A surface made largely of loops poses an awkward chemical problem: a binder has to cover exposed nonpolar groups while satisfying the charges and backbone groups scattered among them. This site on a cupin type-2 domain-containing protein from Burkholderiaceae was such a surface, mixing prolines, histidines and arginines.

The target sequence was: MLIQWDDLPQGSAPRPGMSRKTVCGEQMSAMWVETSPATVFDGRLHHHPHEQMLLVIDGTVSVQIEDDVVHAEPGQLVYFRPMSRHAVVGVGPQGARYYELSAPARIDQLPGWVAGSALRY

The starting binder, an antibody Fv, was: VH: EVQLVESGGGLVQPGGSLRLSCAASGFDLRYNLMHWVRQAPGKGLEWVAYIYAQINLKSYADSVKGRFTISADTSKNTAYLQMNSLRAEDTAVYYCARQYVYSDIDFDYWGQGTLVTVSS VL: DIQMTQSPSSLSASVGDRVTITCRASQSGGYPRAWYQQKPGKAPKLLIYSATSLLSGVPSRFSGSRSGTDFTLTISSLQPEDFATYYCQQDYSGSQTYTFGQGTKVEIK

Computed backbone of the complex, before any changes:
């Protein structure tokens, strides 16, 4: 099945200036993120048992993992171990477009989800 | 109504084995970390292990690594602790507790505990 | 393994007293999150989660605070039902483990 992101609704709890759309499969999920450079990130580290990867398509994404900050460029992949503390802390001057992949699926990212977030602070 | 019921405790000799069960009801074990926490007589709480059954993610305290194995059967909504090579210092009440994955809450529900006595 | 050190290990207090219990992680990377109350012969009960949040149904005289590796439980006006042992807890993301403090017994003076 080919996924057309333009046909999907916004997911739950997007930041201002950000578009997030999530597809959940049986065992994993993909979230498509588009940000403007004006998107504000609070920098609050969180953790969860879901294994996660972030793949940059356009722009630059700045990620804090524990005490380290990395700056991911298009084509680069950031890996988050289960329970690692992390956050996207910023994007470059042109904004960014990137994927977040998770296993198991992040069902709390779907539209209309009200049962609570997997993010622990 | 959320409930956790431990079973399988008893008297066992050093070097022996025992399997504990934690039967859960009122919630789906797949969306929770299931923890074992023990308390030796007159002592404090000691975290032992957890399992996140949905991805078979497990973690153990150093004091039990290599001797204890945590597992789960999601069809029975039950977590297990297989305890091998038991020592006198493993004597404790063993509690199970849950941690819901889709919240920022810690261990909000606990079982009543089951007593394990390791003695000659 | 990060250890949690609670202070004091025991205290005597009267009904109406303000009680403060402190918990400290042994290393950076530990993150104190929770306080539990335990009475003899009973399972622990969660009071405070996420460092400062009061679990639904827990009296407002309980409060939690965190500053760095220091984590504090305060009972603003001790009640007869508050005589118990209190445990702090943390998770440690690097090792994916959990640890409890050694406990603080609050006794009737």
């Amino acid at each position: 099945m080919l996924i057309q992101w333009d046909d999907l609704p916004q997911g739950s709890a997007p930041r201002p200036g950000m578009s997030r759309k999530t597809v959940c499969g049986e065992q994993m999920s993909a979230m498509w993120v588009e940000t403007s450079p004006a998107t504000v990130f609070d920098g609050r580290l969180h953790h969860h048992p879901h294994e996660q990867m972030l793949l940059v398509i356009d722009g630059t994404v700045s990620v804090q993992i524990e005490d380290d900050v990395v700056h991911a460029e298009p084509g680069q992949l950031v890996y988050f171990r289960p329970m690692s503390r992390h956050a996207v802390v910023g994007v470059g001057p042109q904004g960014a477009r990137y994927y977040e992949l998770s296993a198991p699926a992040r069902i709390d990212q779907l539209p209309g989800w009200v049962a609570g977030s997997a993010l622990r602070y | 109504e959320v409930q956790l019921v431990e079973s399988g405790g008893g008297l066992v000799q050093p070097g022996g084995s025992l399997r504990l069960s934690c039967a859960a009801s009122g919630f789906d074990l797949r969306y929770n970390l299931m923890h074992w926490v023990r308390q030796a007589p007159g002592k404090g709480l000691e975290w032992v292990a957890y399992i996140y059954a949905q991805i078979n993610l497990k973690s153990y305290a150093d004091s039990v690594k290599g001797r204890f194995t945590i597992s789960a059967d999601t069809s029975k909504n039950t977590a297990y602790l297989q305890m091998n090579s038991l020592r006198a210092e493993d004597t404790a009440v063993y509690y199970c507790a849950r941690q819901y994955v889709y919240s920022d809450i810690d261990f909000d529900y606990w079982g009543q505990g089951t007593l394990v006595t390791v003695s000659s | 393994d990060i250890q949690m050190t609670q202070s004091p290990s025991s205290l005597s207090a009267s009904v109406g007293d303000r009680v403060t219990i402190t918990c400290r992680a042994s290393q950076s990377g530990g993150y104190p999150r929770a306080w539990y109350q335990q009475k003899p012969g009973k399972a622990p009960k969660l009071l405070i989660y996420s460092a400062t949040s009061l679990l639904s149904g827990v009296p407002s005289r309980f409060s939690g605070s965190r500053s760095g590796t220091d984590f504090t439980l305060t009972i603003s006006s001790l009640q007869p039902e508050d005589f118990a042992t209190y445990y702090c807890q943390q998770d440690y993301s690097g090792s994916q483990t959990y640890t409890f403090g050694q406990g603080t017994k609050v006794e009737i003076k």

All structures and binding outcomes here were computed, not measured. Binder residues carry H: or L: for the heavy or light chain, target residues have no prefix, and numbering runs sequentially along each chain. Each round began from the best design so far, the reference.

In the first round, what H:S103Y/L:R33D did, basically, was cut predicted binding sharply. H:Ser103 in CDR-H3 had made a backbone-to-backbone hydrogen bond with Ser117. L:Arg33 in CDR-L1 had bonded to the Tyr121 backbone, despite lying near the like charge of Arg120. The variant had no reliable pose, so crowding by the tyrosine and loss of the arginine's bond were both only possibilities. The starting design remained the reference.

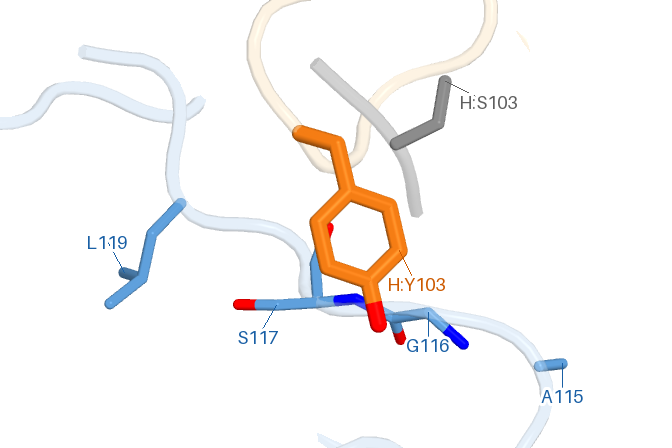
H:S103Y laid onto the earlier pose beside Ala115, Gly116, Ser117 and Leu119, with the old side chain gray, the new one orange and target residues blue. Throughout, dashed lines are the polar contacts of just the one model drawn; the text follows the consensus of the predictions, so the two can differ.

Next came H:S103G/L:Y31N/L:G94Y, which improved predicted affinity. H:Gly103 kept the Ser117 bond, which needed no side chain. L:Asn31 traded the tyrosine's packing against Arg85 for a hydrogen bond to the Tyr121 backbone. In CDR-L3, where glycine had made no lasting contact, L:Tyr94 lay against Glu66 and bonded to Asp67. Elsewhere, L:Ser93 gained a bond to Arg85 and H:Tyr102 let go of His50. No swap could be credited alone, and all three were carried forward.

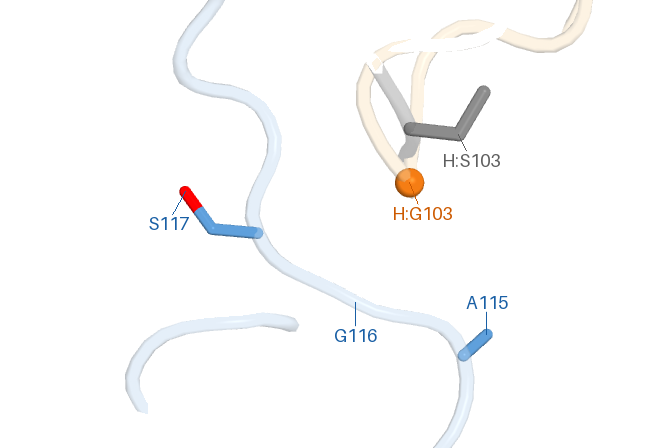
H:S103G beside Ala115, Gly116 and Ser117.

Once H:L33W/H:G103N/H:D104E was introduced, the binder was predicted to hold the target far more loosely. H:Leu33 in CDR-H1 had rested on Pro49, H:Gly103 had bonded to Ser117, and H:Asp104 had lain against Arg120. Every swap added bulk, which suggested crowding, but there was no dependable pose to confirm it. None was kept.

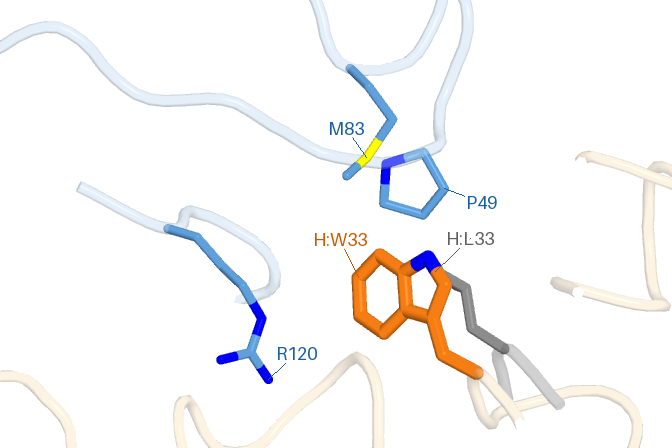
H:L33W with Pro49, Met83 and Arg120.

According to the prediction, H:Q99F made the binder worse at holding the target. H:Gln99 in CDR-H3 had only grazed Arg120. Phenylalanine packed against it, but the salt bridge that L:Asp91 had by then formed with Arg120 disappeared. The ring seemed a poor exchange for a charge pair, and the glutamine stayed.

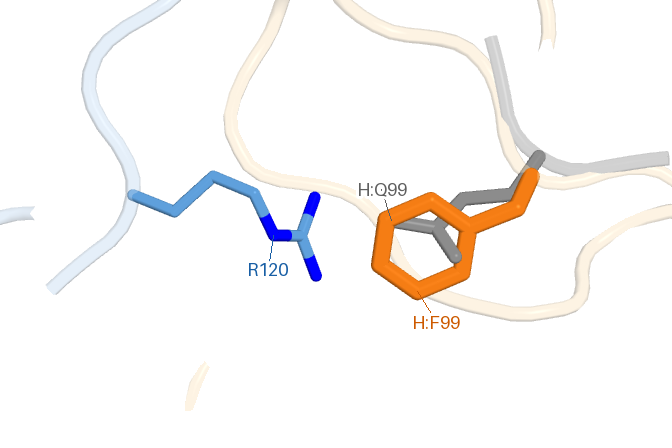
H:Q99F beside Arg120.

L:D91T came out of the calculation as strongly affinity-reducing. This CDR-L3 swap replaced the carboxylate paired with Arg120 by a neutral, branched side chain, and no convincing pose remained. Like the preceding round, it suggested that the salt bridge mattered. The reference was unchanged.

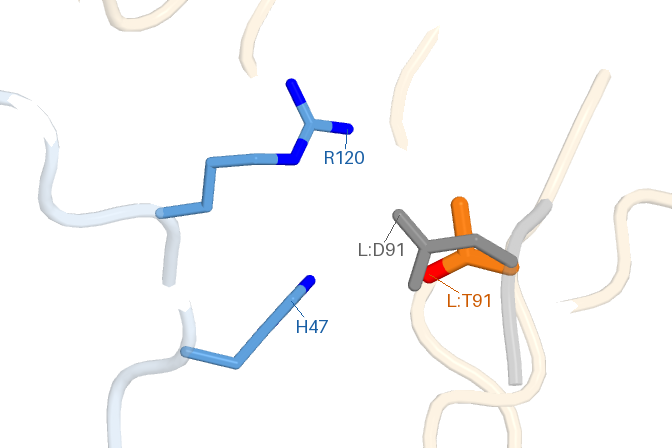
L:D91T laid onto the earlier pose, with His47 and Arg120.

The H:Q99Y variant, built from the same reference, was by far the weaker binder in the model and was dropped. The glutamine's light touch on Arg120 gave way to a complex that could not be placed with confidence. Both phenylalanine and tyrosine had now fared poorly here, perhaps because a ring disturbed the polar groups around Arg120.

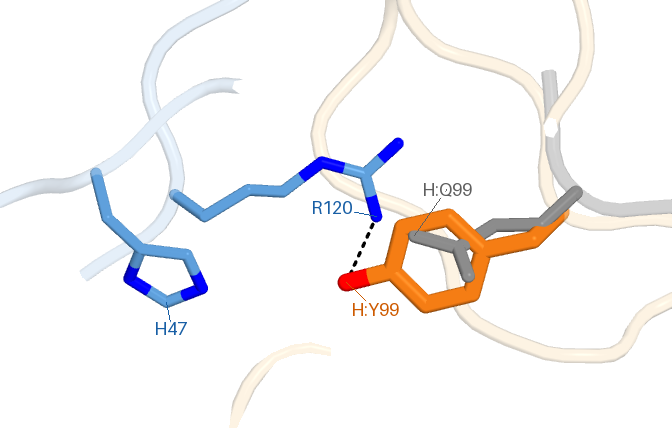
H:Q99Y with His47 and Arg120.

What H:Y102M did was greatly reduce predicted binding. H:Tyr102 had reached from CDR-H3 to nestle among Ile107, Asp108, Trp113, Ser117 and Ala118. The methionine variant gave no trustworthy pose. Presumably a slim, flexible chain could not replace the broad face of the ring, and the tyrosine was retained.

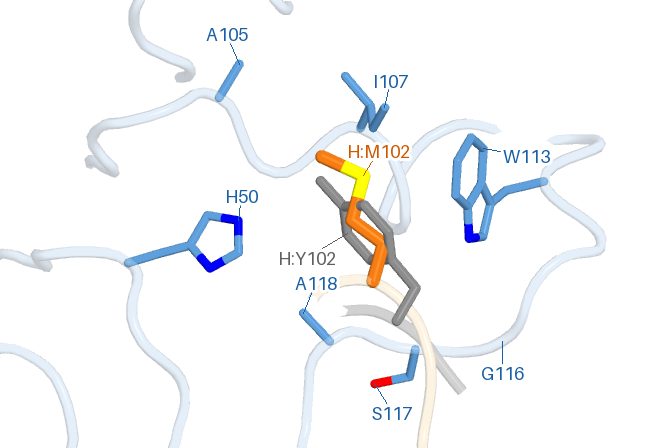
H:Y102M laid onto the earlier pose, among His50, Ile107, Trp113, Ser117 and Ala118.

As for H:Y52F, it improved computed affinity and entered the reference. This CDR-H2 ring sat against Pro49 and Pro104 both before and after, so the contacts alone did not explain the gain. Aromatic faces pack well on proline, and shedding the hydroxyl may have lowered the cost of stripping water from the ring.

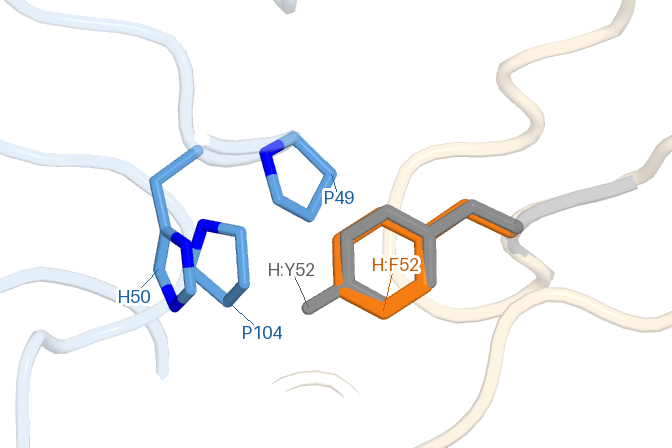
H:Y52F with Pro49, His50 and Pro104.

With H:F52I/L:G29E/L:R33Y in place, the binder was expected to bind much more loosely. The swaps removed the ring covering the two prolines, put an acid where glycine had brushed Arg85, and replaced the arginine near Arg120. No reliable pose emerged to apportion the blame, and the set was discarded. Neither variant that removed the apparent repulsion at L:Arg33 had helped, although neither tested it alone.

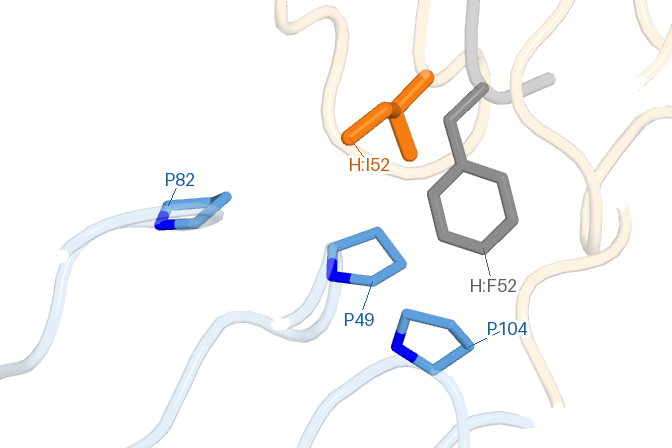
H:F52I with Pro49, Pro82 and Pro104.

By the prediction, L:Q96R made the binder better at holding the target, and it was carried forward. Like the glutamine, this CDR-L3 arginine bonded to the Pro82 backbone and lay along Met83. L:Ser93 gained packing against His47, while hydrogen bonds were lost from L:Asp91 to His47, L:Ser93 to Glu66 and L:Tyr94 to Asp67. These changes offered no clear reason for the improvement.

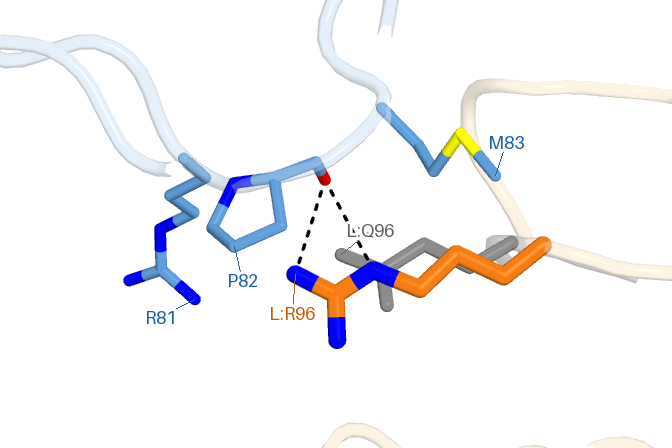
L:Q96R with Arg81, Pro82 and Met83.

The computed verdict on L:S93Y was a large loss of affinity. Serine had touched His47 and Met83 and hydrogen-bonded to the Met83 backbone. Tyrosine kept His47 and reached Arg85 but gave up Met83 altogether. A small hydroxyl close to the target's main chain seemed the better fit, so the serine stayed.

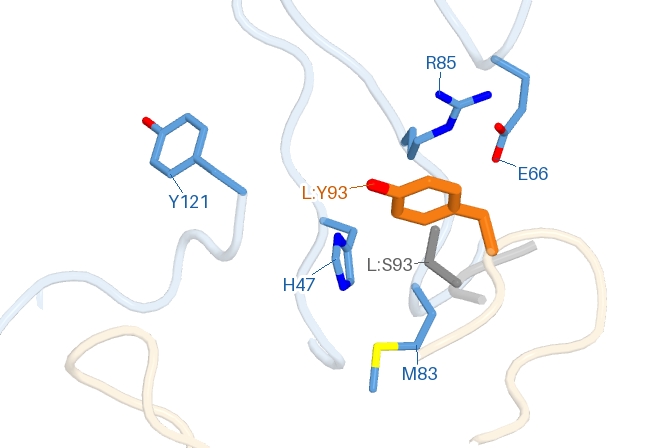
L:S93Y with His47, Glu66, Met83, Arg85 and Tyr121.

Built from the reference, H:Q99H/L:N31Y/L:L55Q was the weaker predicted binder. H:His99 packed and hydrogen-bonded with Arg120, which glutamine had scarcely reached. L:Tyr31 exchanged the Tyr121 backbone bond for packing and a bond to Arg85, and L:Asp91 regained its bond to His47. Neither L:Leu55 nor L:Gln55 in CDR-L2 made steady contact. The added contacts did not explain the decline, nor could any one swap be blamed, and none was kept.

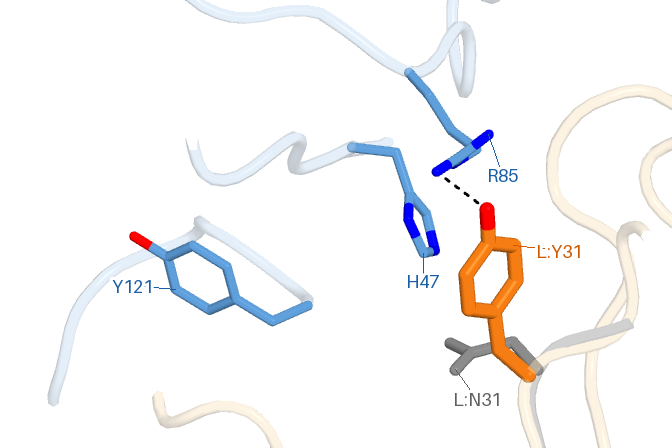
L:N31Y with His47, Arg85 and Tyr121.

What H:Y31D/L:D91E did was boost predicted binding, and both swaps were adopted. H:Tyr31 in CDR-H1 had only skimmed Ile107, and the aspartate made no stable contact. L:Glu91 kept the Arg120 salt bridge while also packing against His47 and hydrogen-bonding to it. Its extra methylene plausibly let one acid serve both partners, although the heavy-chain swap may also have contributed.

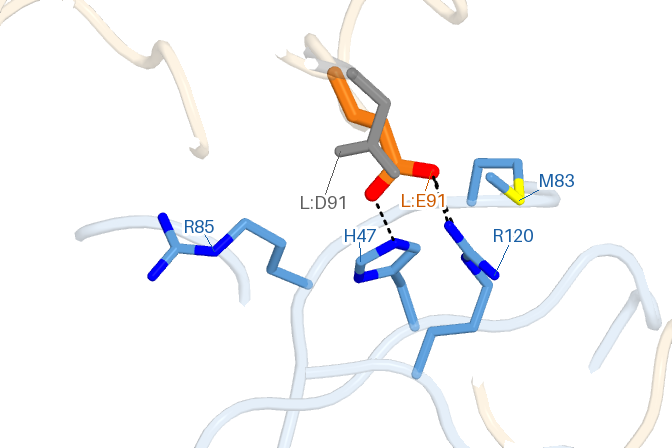
L:D91E with His47, Met83, Arg85 and Arg120.

H:F52L, for its part, greatly weakened predicted affinity and was not kept. Leucine still touched Pro49 but no longer reached Pro104. H:Leu33 and H:Val101 came off Pro49, and H:Asp104 lost its salt bridge to Arg120, while H:Ile55 picked up Pro49 and H:Tyr102 picked up Ala115. Such scattered changes suggested that the aromatic ring helped seat the heavy-chain loops as a group.

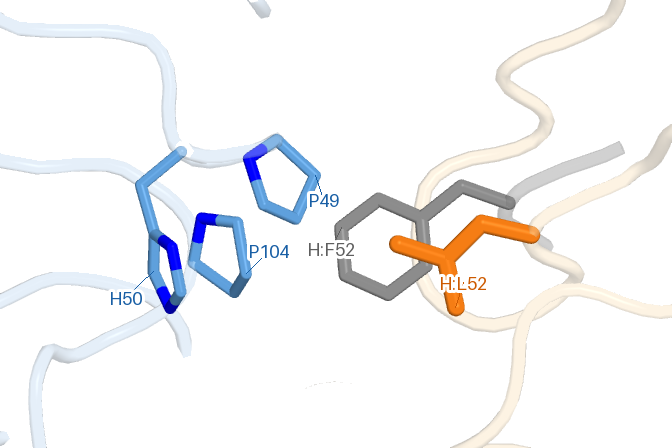
H:F52L with Pro49, His50 and Pro104.

The best design overall therefore carried H:Y31D/H:Y52F/H:S103G and L:Y31N/L:D91E/L:G94Y/L:Q96R. It was predicted to bind far better than the start, with a confidently modelled interface.

Its sequence was: VH: EVQLVESGGGLVQPGGSLRLSCAASGFDLRDNLMHWVRQAPGKGLEWVAYIFAQINLKSYADSVKGRFTISADTSKNTAYLQMNSLRAEDTAVYYCARQYVYGDIDFDYWGQGTLVTVSS VL: DIQMTQSPSSLSASVGDRVTITCRASQSGGNPRAWYQQKPGKAPKLLIYSATSLLSGVPSRFSGSRSGTDFTLTISSLQPEDFATYYCQQEYSYSRTYTFGQGTKVEIK

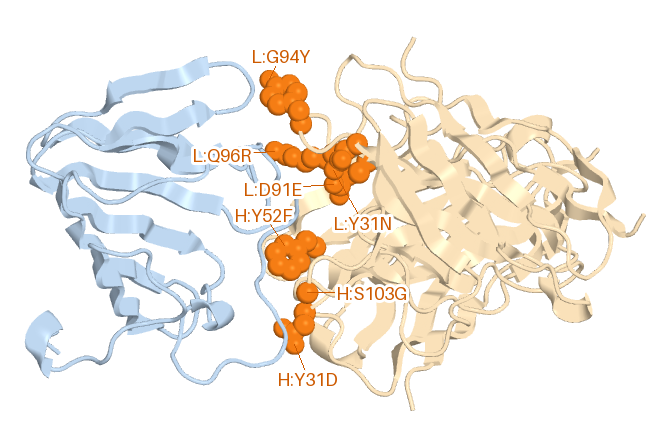
The final complex, with the target pale blue, the binder pale orange and side chains that differ from the start as orange spheres.

Taken together, the predictions favored two aromatic anchors: H:Phe52 across Pro49 and Pro104, and H:Tyr102 in the patch around Ile107 and Trp113. Nonpolar H:Leu33 and H:Val101 also covered Pro49. Arg120 was the polar focus, held by the acids H:Asp104, H:Asp106 and L:Glu91, the last long enough to engage His47 too. Hydrogen bonds to the target's backbone came from small H:Gly103 and L:Ser93, and from L:Asn31, L:Arg33 and L:Arg96.

The predictions argued against nonaromatic replacements for either anchor, losing the acid at L:91, and rings at H:99 or L:93. Bulk at H:103 and removal of L:Arg33 also looked unfavorable, though these were seen only alongside other swaps. Preserving the aromatic packing and the acids around Arg120 appeared to matter more than adding contacts or removing every nearby like charge.